User: The target is a bacterial CpsD/CapB family tyrosine-protein kinase: MFKRKEQNITTTAPIDLTTINEPTSVITEQIKTIRTNINFAATDKNLRTLMVTSAMMGEGKSTVSGNLAVEYAKEGMQVLLVDADLRRPTIHKTFGLENHKGLSSWLANQMDNVNDAIHPVIGNLFVMTSGPKPPNPVELLGSNKMTEFLTSATRKLDLVIVDAPPILPVTDSQLLANKVDGTVLVVRQG

The starting design is a 90-residue minibinder: DKDEKEKLLKNKKVVYIIVVFFEDDDDGKDVAKIVIKALQALLENVPKDSKIVLIFHYDFDDDDDKDQKKKKKEKRVKKAFDKIIKKVRK

Folding the sequences together gives this model.
């Protein structure tokens, strides 16, 4: 008689910018350690683009990408955080931004000026929101226009951090992996 | 030869793979298996001549009670990663 509905546990809730709100917390120290390890690994390399992904959904990739972007910007770098999770975007909610135009709009040739999708948010930190959910996220992220966007952004900025969807459920991040200089794989943050 | 070294660095794609582990109080999962699958997927589209660097990041506290469990997970992931890298480099 009673039909049990399957609960959808996937959320697009805003992330906590702990590196701002709780600068002495364990999470903030973890983010600083991640930044230090990235810098050490890139000592003799020019790391201009960094993708952040996870194995599965709900493992905290957006928390790491947002806080890592803030931490690098605090160091004086000009940082662009790009919401490339076109399926379940969260970055615009975190920074209180409209998402009428974003990365999906630019990649689909629905914008004349890419700067309409890029927002200064905190000091040296800029955010490009995901845009409206497109019917073809894999095609857009795998496109030459995505490669050209990343290349162009690195000419104007010190670091581009790309918040990407989980690597195992979908192929989006597999295609992004060869367009970026490095990848942070986040595995369970709890 | 300096010019040759600079040419090699320009022509090689560097992929940094940083695995972040956090302590998980409901850990019935095999985190090492999930990490291995994610690394295999990430590396599938990377050119064979790209330089790949793996950095483990652990949520270590100074509590030694969990040190053996963390070391066991690290050893399994590192062993599997070395095997995967050998395959990719062929």
């Amino acid at each position: 008689m009673f039909k049990r509905k399957e609960q959808n546990i996937t959320t697009t809730a805003p992330i906590d910018l702990t590196t701002i709100n709780e600068p002495t917390s364990v999470i903030t120290e973890q983010i600083k350690t991640i930044r230090t390890n990235i810098n050490f690994a890139a000592t003799d390399k020019n790391l201009r683009t960094l993708m952040v992904t996870s194995a599965m959904m709900g493992e905290g990739k957006s928390t790491v990408s947002g806080n890592l972007a803030v931490e690098y910007a605090k160091e004086g770098m000009q940082v662009l955080l790009v919401d490339a999770d076109l399926r379940r975007p969260t970055i615009h909610k975190t920074f209180g931004l409209e998402n009428h135009k974003g990365l999906s709009s630019w990649l689909a040739n629905q914008m004349d000026n890419v700067n309409d999708a890029i927002h200064p948010v905190i000091g040296n930190l800029f955010v490009m929101t995901s845009g409206p959910k497109p019917p073809n996220p894999v095609e857009l992220l795998g496109s030459n226009k995505m490669t050209e966007f990343l290349t162009s952004a690195t000419r104007k900025l010190d670091l581009v951090i790309v918040d990407a969807p989980p690597i195992l459920p979908v192929t989006d991040s597999q295609l992004l992996a060869n367009k970026v200089d490095g990848t942070v794989l986040v595995v369970r943050q709890g | 030869d300096k010019d040759e070294k600079e040419k090699l660095l320009k022509n090689k794609k560097v992929v940094y793979i940083i695995v972040v582990f956090f302590e998980d109080d409901d850990d019935g999962k095999d985190v090492a298996k999930i990490v291995i699958k994610a690394l295999q997927a990430l590396l599938e589209n990377v050119p064979k001549d790209s330089k790949i660097v793996l950095i483990f990041h652990y949520d270590f506290d100074d509590d030694d009670d969990k040190d053996q469990k963390k070391k066991k997970k690290e050893k399994r992931v590192k062993k599997a990663f070395d095997k995967i890298i050998k395959k990719v480099r062929k």

How does it sit?

Expert: Structures and outcomes are computed rather than measured, with each effect drawn from comparing predicted interfaces. The binder's first strand pairs with a target strand, Y16, I18 and V20 making backbone hydrogen bonds to target T183, L185 and V187. Its second helix lays V35, A38 and L42 across that strand and nearby loops. From its second strand, V53, I55 and H57 meet the target's helical Q30 to A41 stretch.

User: What do V20A and L42F do?

Expert: Predicted binding is about unchanged, so the start remains the working design. Alanine keeps the strand pairing but loses target I34, while phenylalanine trades target I167 for M51 and A177.

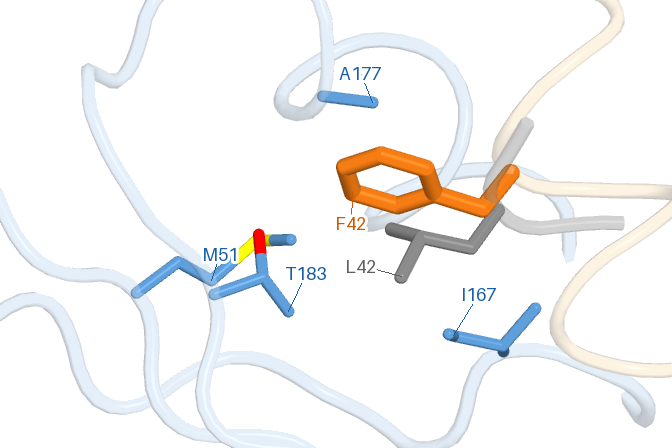
L42F, with the old side chain gray, the new one orange, and target M51, I167, A177 and T183 blue. Throughout, dashed lines are the polar contacts of just the one model drawn; only those that persist from model to model count as bonds in the text.

User: And V35F, E44V and D59V?

Expert: This variant scores about level. In the helix, F35 loses target V187 and position 44 still only grazes target Q174. Loop residue 59 meets target Q30 either way.

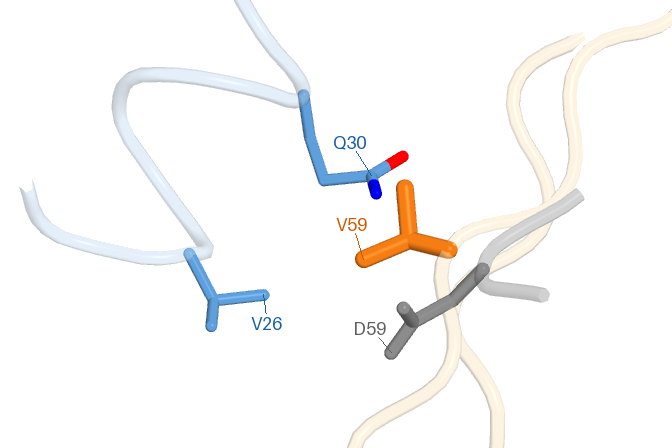
D59V beside target V26 and Q30.

User: What about V19G with L39Q?

Expert: It is a poorer predicted binder. Strand residue 19 only brushes the target before and after, and helix residue 39 loses a faint contact with target L185. Removing two hydrophobic side chains may instead loosen the binder's own fold.

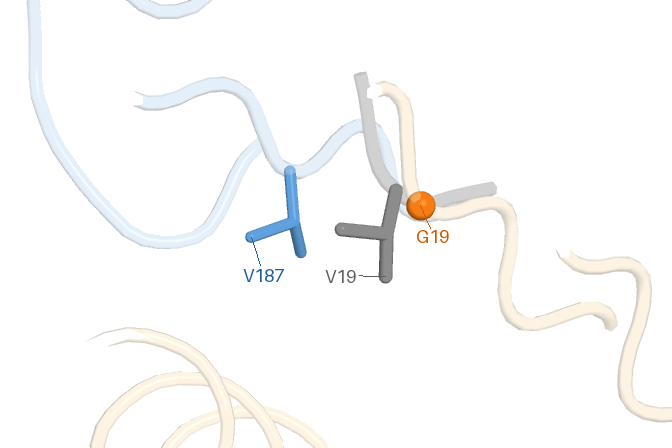
V19G near target V187, with the old binder overlaid on the new pose.

User: Y16Q, F22L and A41E?

Expert: The calculation is largely indifferent. Q16 gives up target K45 and L47 but hydrogen-bonds to target A41's backbone. L22 leaves target Q30 and R188 and extends the strand pairing, while helix residue E41 hydrogen-bonds to target Q174. Gains and losses may cancel.

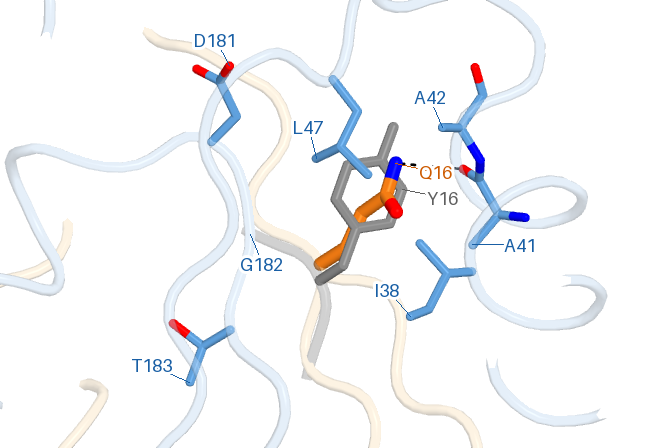
Y16Q among target A41, A42, L47 and T183.

User: How do V14E and I17W fare?

Expert: Predicted binding hardly moves. Strand residue 17, previously peripheral, now reaches target I38, L47 and L50, while loop residue 14 loses target K45.

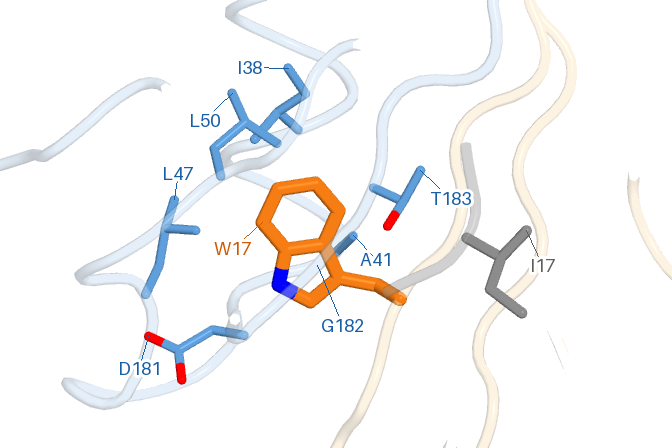
I17W with target I38, L47 and L50, the old binder overlaid on the new pose.

User: D26N, K29Y and I34V?

Expert: They score about the same as the working design. Loop position 26 and helix position 29 have no lasting hold on the target, and 34 stays at the fringe, near target A55 and L168.

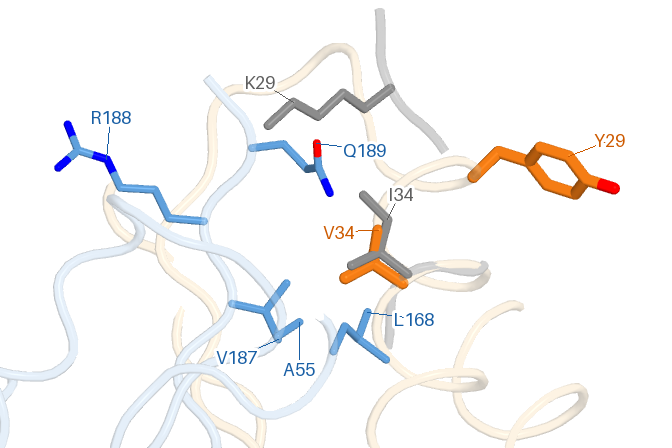
I34V and K29Y with target A55, L168 and V187.

User: And D26E with K37N?

Expert: The pair is neither favored nor disfavored. The longer E26 reaches target Q189, and helix residue 37 still rests against target L168.

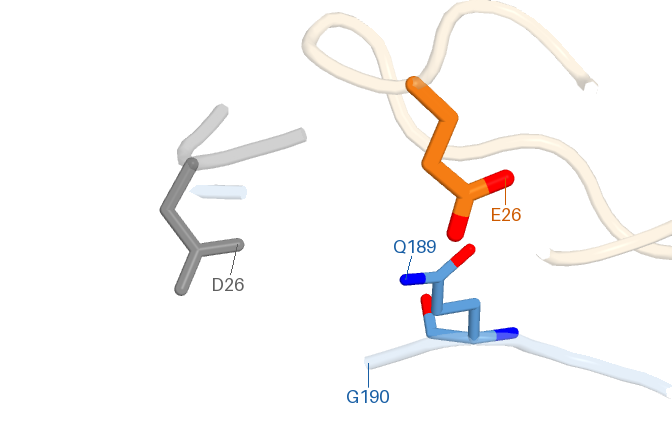
D26E near target Q189 and G190, with the old binder overlaid on the new pose.

User: What about Y16H and F21Y?

Expert: This is a far better predicted binder and becomes the working design. H16 gives up tyrosine's contacts around target A41 and its backbone bond to target T183. Position 21, formerly marginal, now lies against target V186 and R188 and pairs with target V187.

Binder V15, I17 and V19 now supply the other backbone bonds, suggesting that the strand has slipped by one residue. Because neighboring strand side chains point opposite ways, this changes which ones face the target helix. Neither swap can be credited alone.

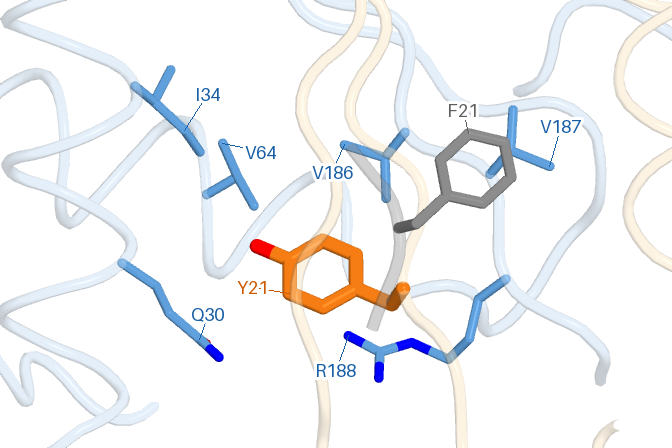
F21Y among target V186, V187 and R188.

User: A41L and L42I?

Expert: Predicted binding is far weaker. L41 adds target L168, I42 loses target T183, and the binder shifts, breaking backbone bonds at its V15 and I17. This helix face may not accommodate extra bulk or altered branching.

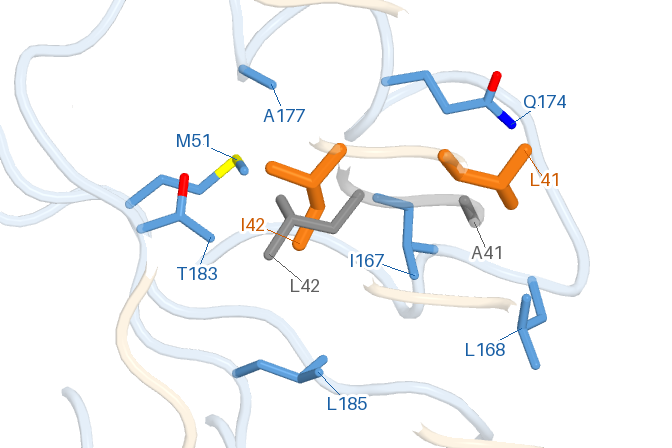
A41L and L42I with target I167, L168, Q174 and T183.

User: What do V31L and I55R do?

Expert: They are predicted to impair binding. Helix residue 31 moves from target Q189 to V187, and R55 leaves target I34 and N37 for A41. The pose changes and binder V15 loses its pairing.

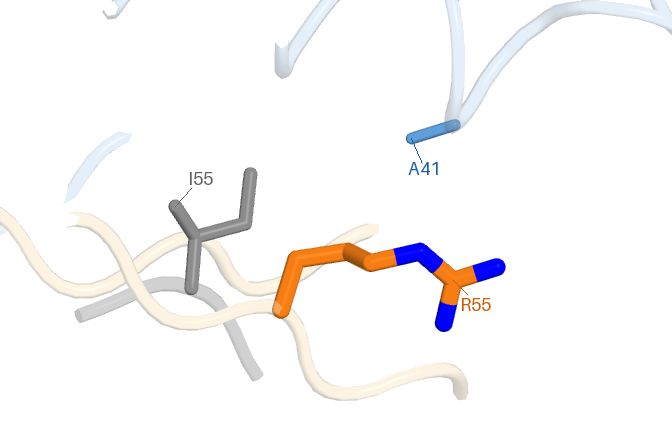
I55R by target A41, with the old binder overlaid on the new pose.

User: V15K, I18V and V46I?

Expert: The variant scores below the working design. K15 forms a salt bridge with target D44 but loses its backbone bonds. V18 withdraws from target L185, and loop residue I46 only skims target A177. The binder shifts and more pairing is lost, which the salt bridge apparently cannot repay.

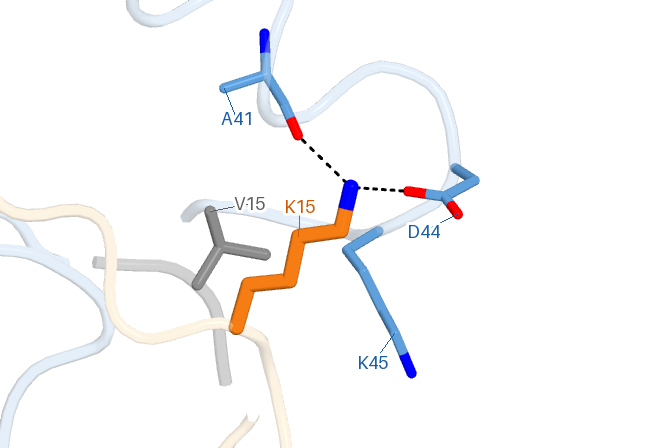
V15K with target A41, D44 and K45, the old binder overlaid on the new pose.

User: And V20I with I55R?

Expert: The calculation disfavors them. I20 gains target I34, V184 and V186 plus backbone bonds, but R55 again leaves target I34, and binder V15 unpairs as the pose moves. Both I55R variants behave alike, suggesting that a long, charged side chain suits this partly hydrophobic spot poorly.

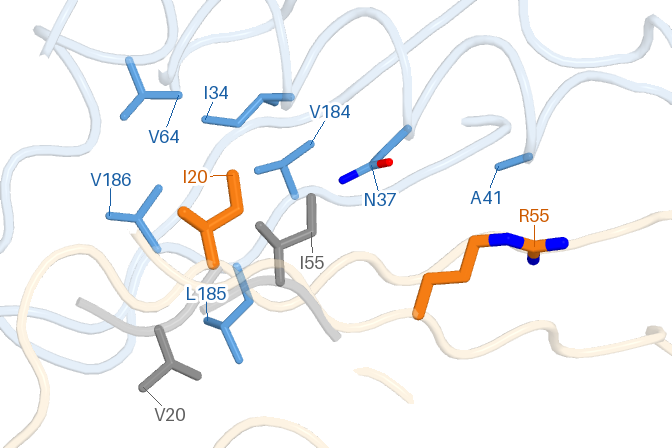
V20I and I55R with target I34, N37, A41 and V186.

User: D30S, L42F and E44K?

Expert: This is a much poorer predicted binder. Along the helix, position 30 stays marginal, F42 adds target M51 and A177, K44 drifts off target Q174, and binder A41 loses target I167. L42F appeared in a neutral variant earlier, so the cause is unclear.

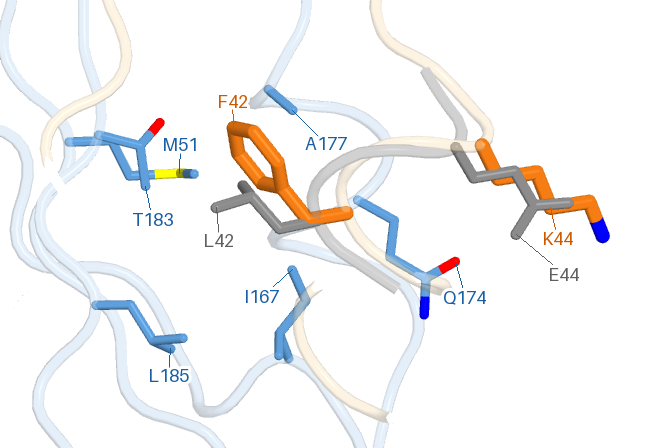
L42F and E44K with target M51, I167, Q174 and A177.

User: How about V14K, V31Q and D82K?

Expert: Predicted binding is weaker. K14 hydrogen-bonds to target V180's backbone, Q31 moves from target Q189 to V187, and position 82 in the third helix stays out of contact. Binder I18 and I34 lose target L185 and V187 respectively, so reduced hydrophobic contact may be responsible.

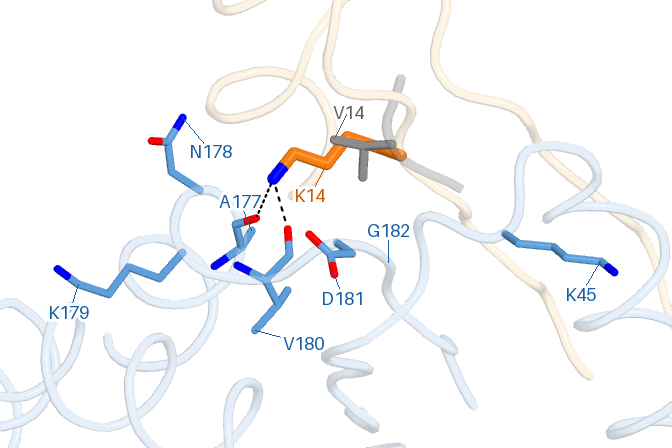
V14K near target K45, N178 and V180.

User: I34M and K37E?

Expert: They leave predicted binding much the same. Residue 34 exchanges target V187 for M56. Residue 37 keeps target L168 despite the charge reversal, suggesting that its charge matters little.

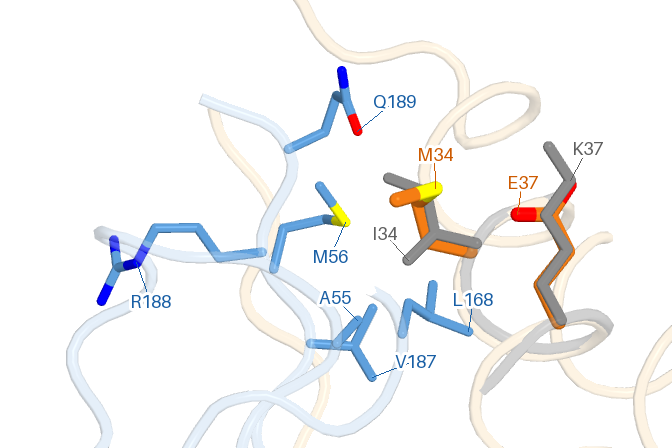
I34M and K37E with target M56, L168 and V187.

User: What about I17A and K51Y?

Expert: They score far below the working design. Before, I17 nestles against target I38 and V184, and second-strand K51 against target A41. Afterward the binder cannot be placed reliably, so new contacts are unknown. Losing a hydrophobic anchor is a plausible cause, but the tyrosine may contribute.

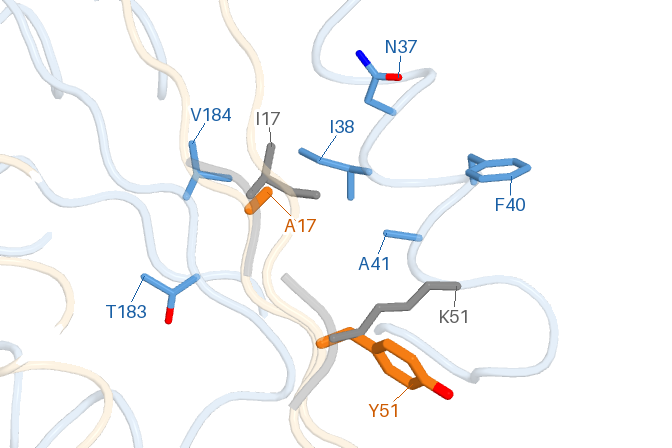
I17A and K51Y with target I38, A41 and V184.

User: E23W and D59Y?

Expert: These loop swaps are strongly disfavored by the calculation. Position 23 stays peripheral, while Y59 trades a salt bridge with target R188 for contact with target V26 and Q30. The binder shifts, perhaps because that charge pair helps hold this pose. The neutral variant containing D59V had no such bridge to lose.

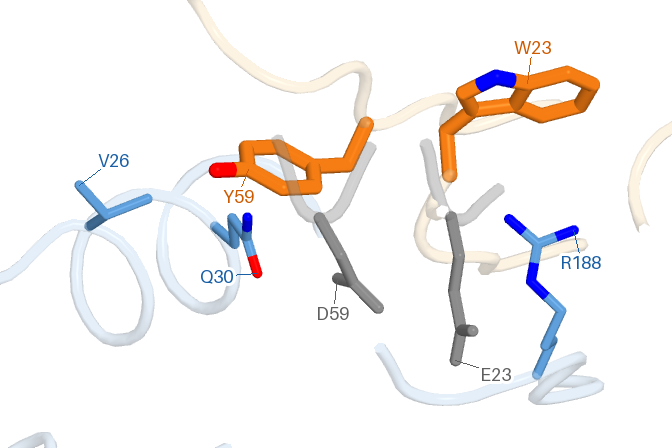
D59Y and E23W with target V26, Q30 and R188, the old binder overlaid on the new pose.

User: And V14F, V20I and V31I?

Expert: They are predicted to improve binding and are carried forward. F14 settles against target N178 where valine only skimmed the surface, and binder V46 also gains that residue. I31 moves from target Q189 to V187 and R188, while I20 stays marginal. Larger hydrophobic side chains may fill out both ends of the interface, though no swap is isolated.

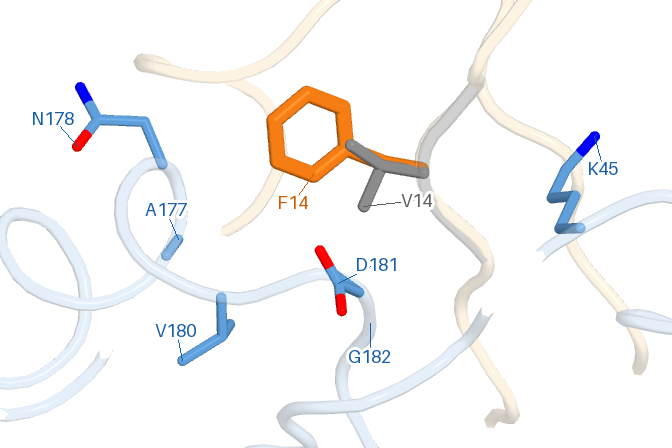
V14F near target K45, A177 and N178.

User: Which design comes out best overall?

Expert: The one carrying V14F, Y16H, V20I, F21Y and V31I, a far better predicted binder than the start, with a confidently modelled interface: DKDEKEKLLKNKKFVHIIVIYFEDDDDGKDIAKIVIKALQALLENVPKDSKIVLIFHYDFDDDDDKDQKKKKKEKRVKKAFDKIIKKVRK

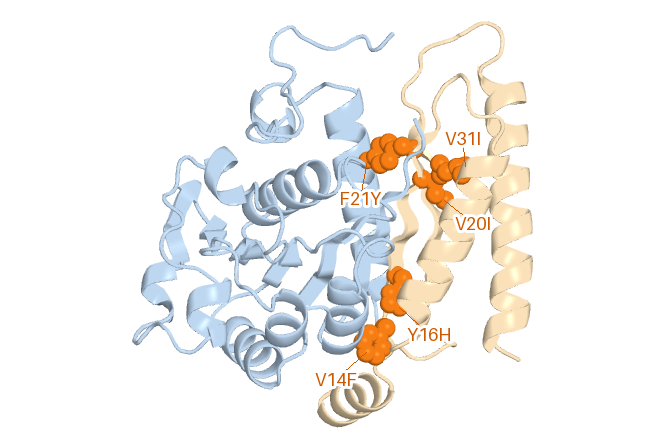
The final complex, with the target pale blue, the binder pale orange, and side chains that differ from the start as orange spheres.

User: What does this target want from a binder?

Expert: The predictions favor a strand paired along target D181 to V187, with hydrophobic, beta-branched side chains at binder 15, 17 and 19 and tyrosine at 21. On the binder's helix they favor aliphatic residues at 31, 34 and 35, small ones at 38 and 41, and leucine at 42, while 37 tolerates varied polar residues. Around these, the favored design sets phenylalanine at 14 against target N178, isoleucine at 55 against target I34, and aspartate at 59 opposite target R188.

The calculation disfavors variants that put positive charge at binder 15 or 55, strip the side chain at 17 or 19, place leucine at 41, or break the salt bridge at 59, although each of these swaps comes with others. Above all, it favors keeping the strand pairing intact over adding contacts that displace it.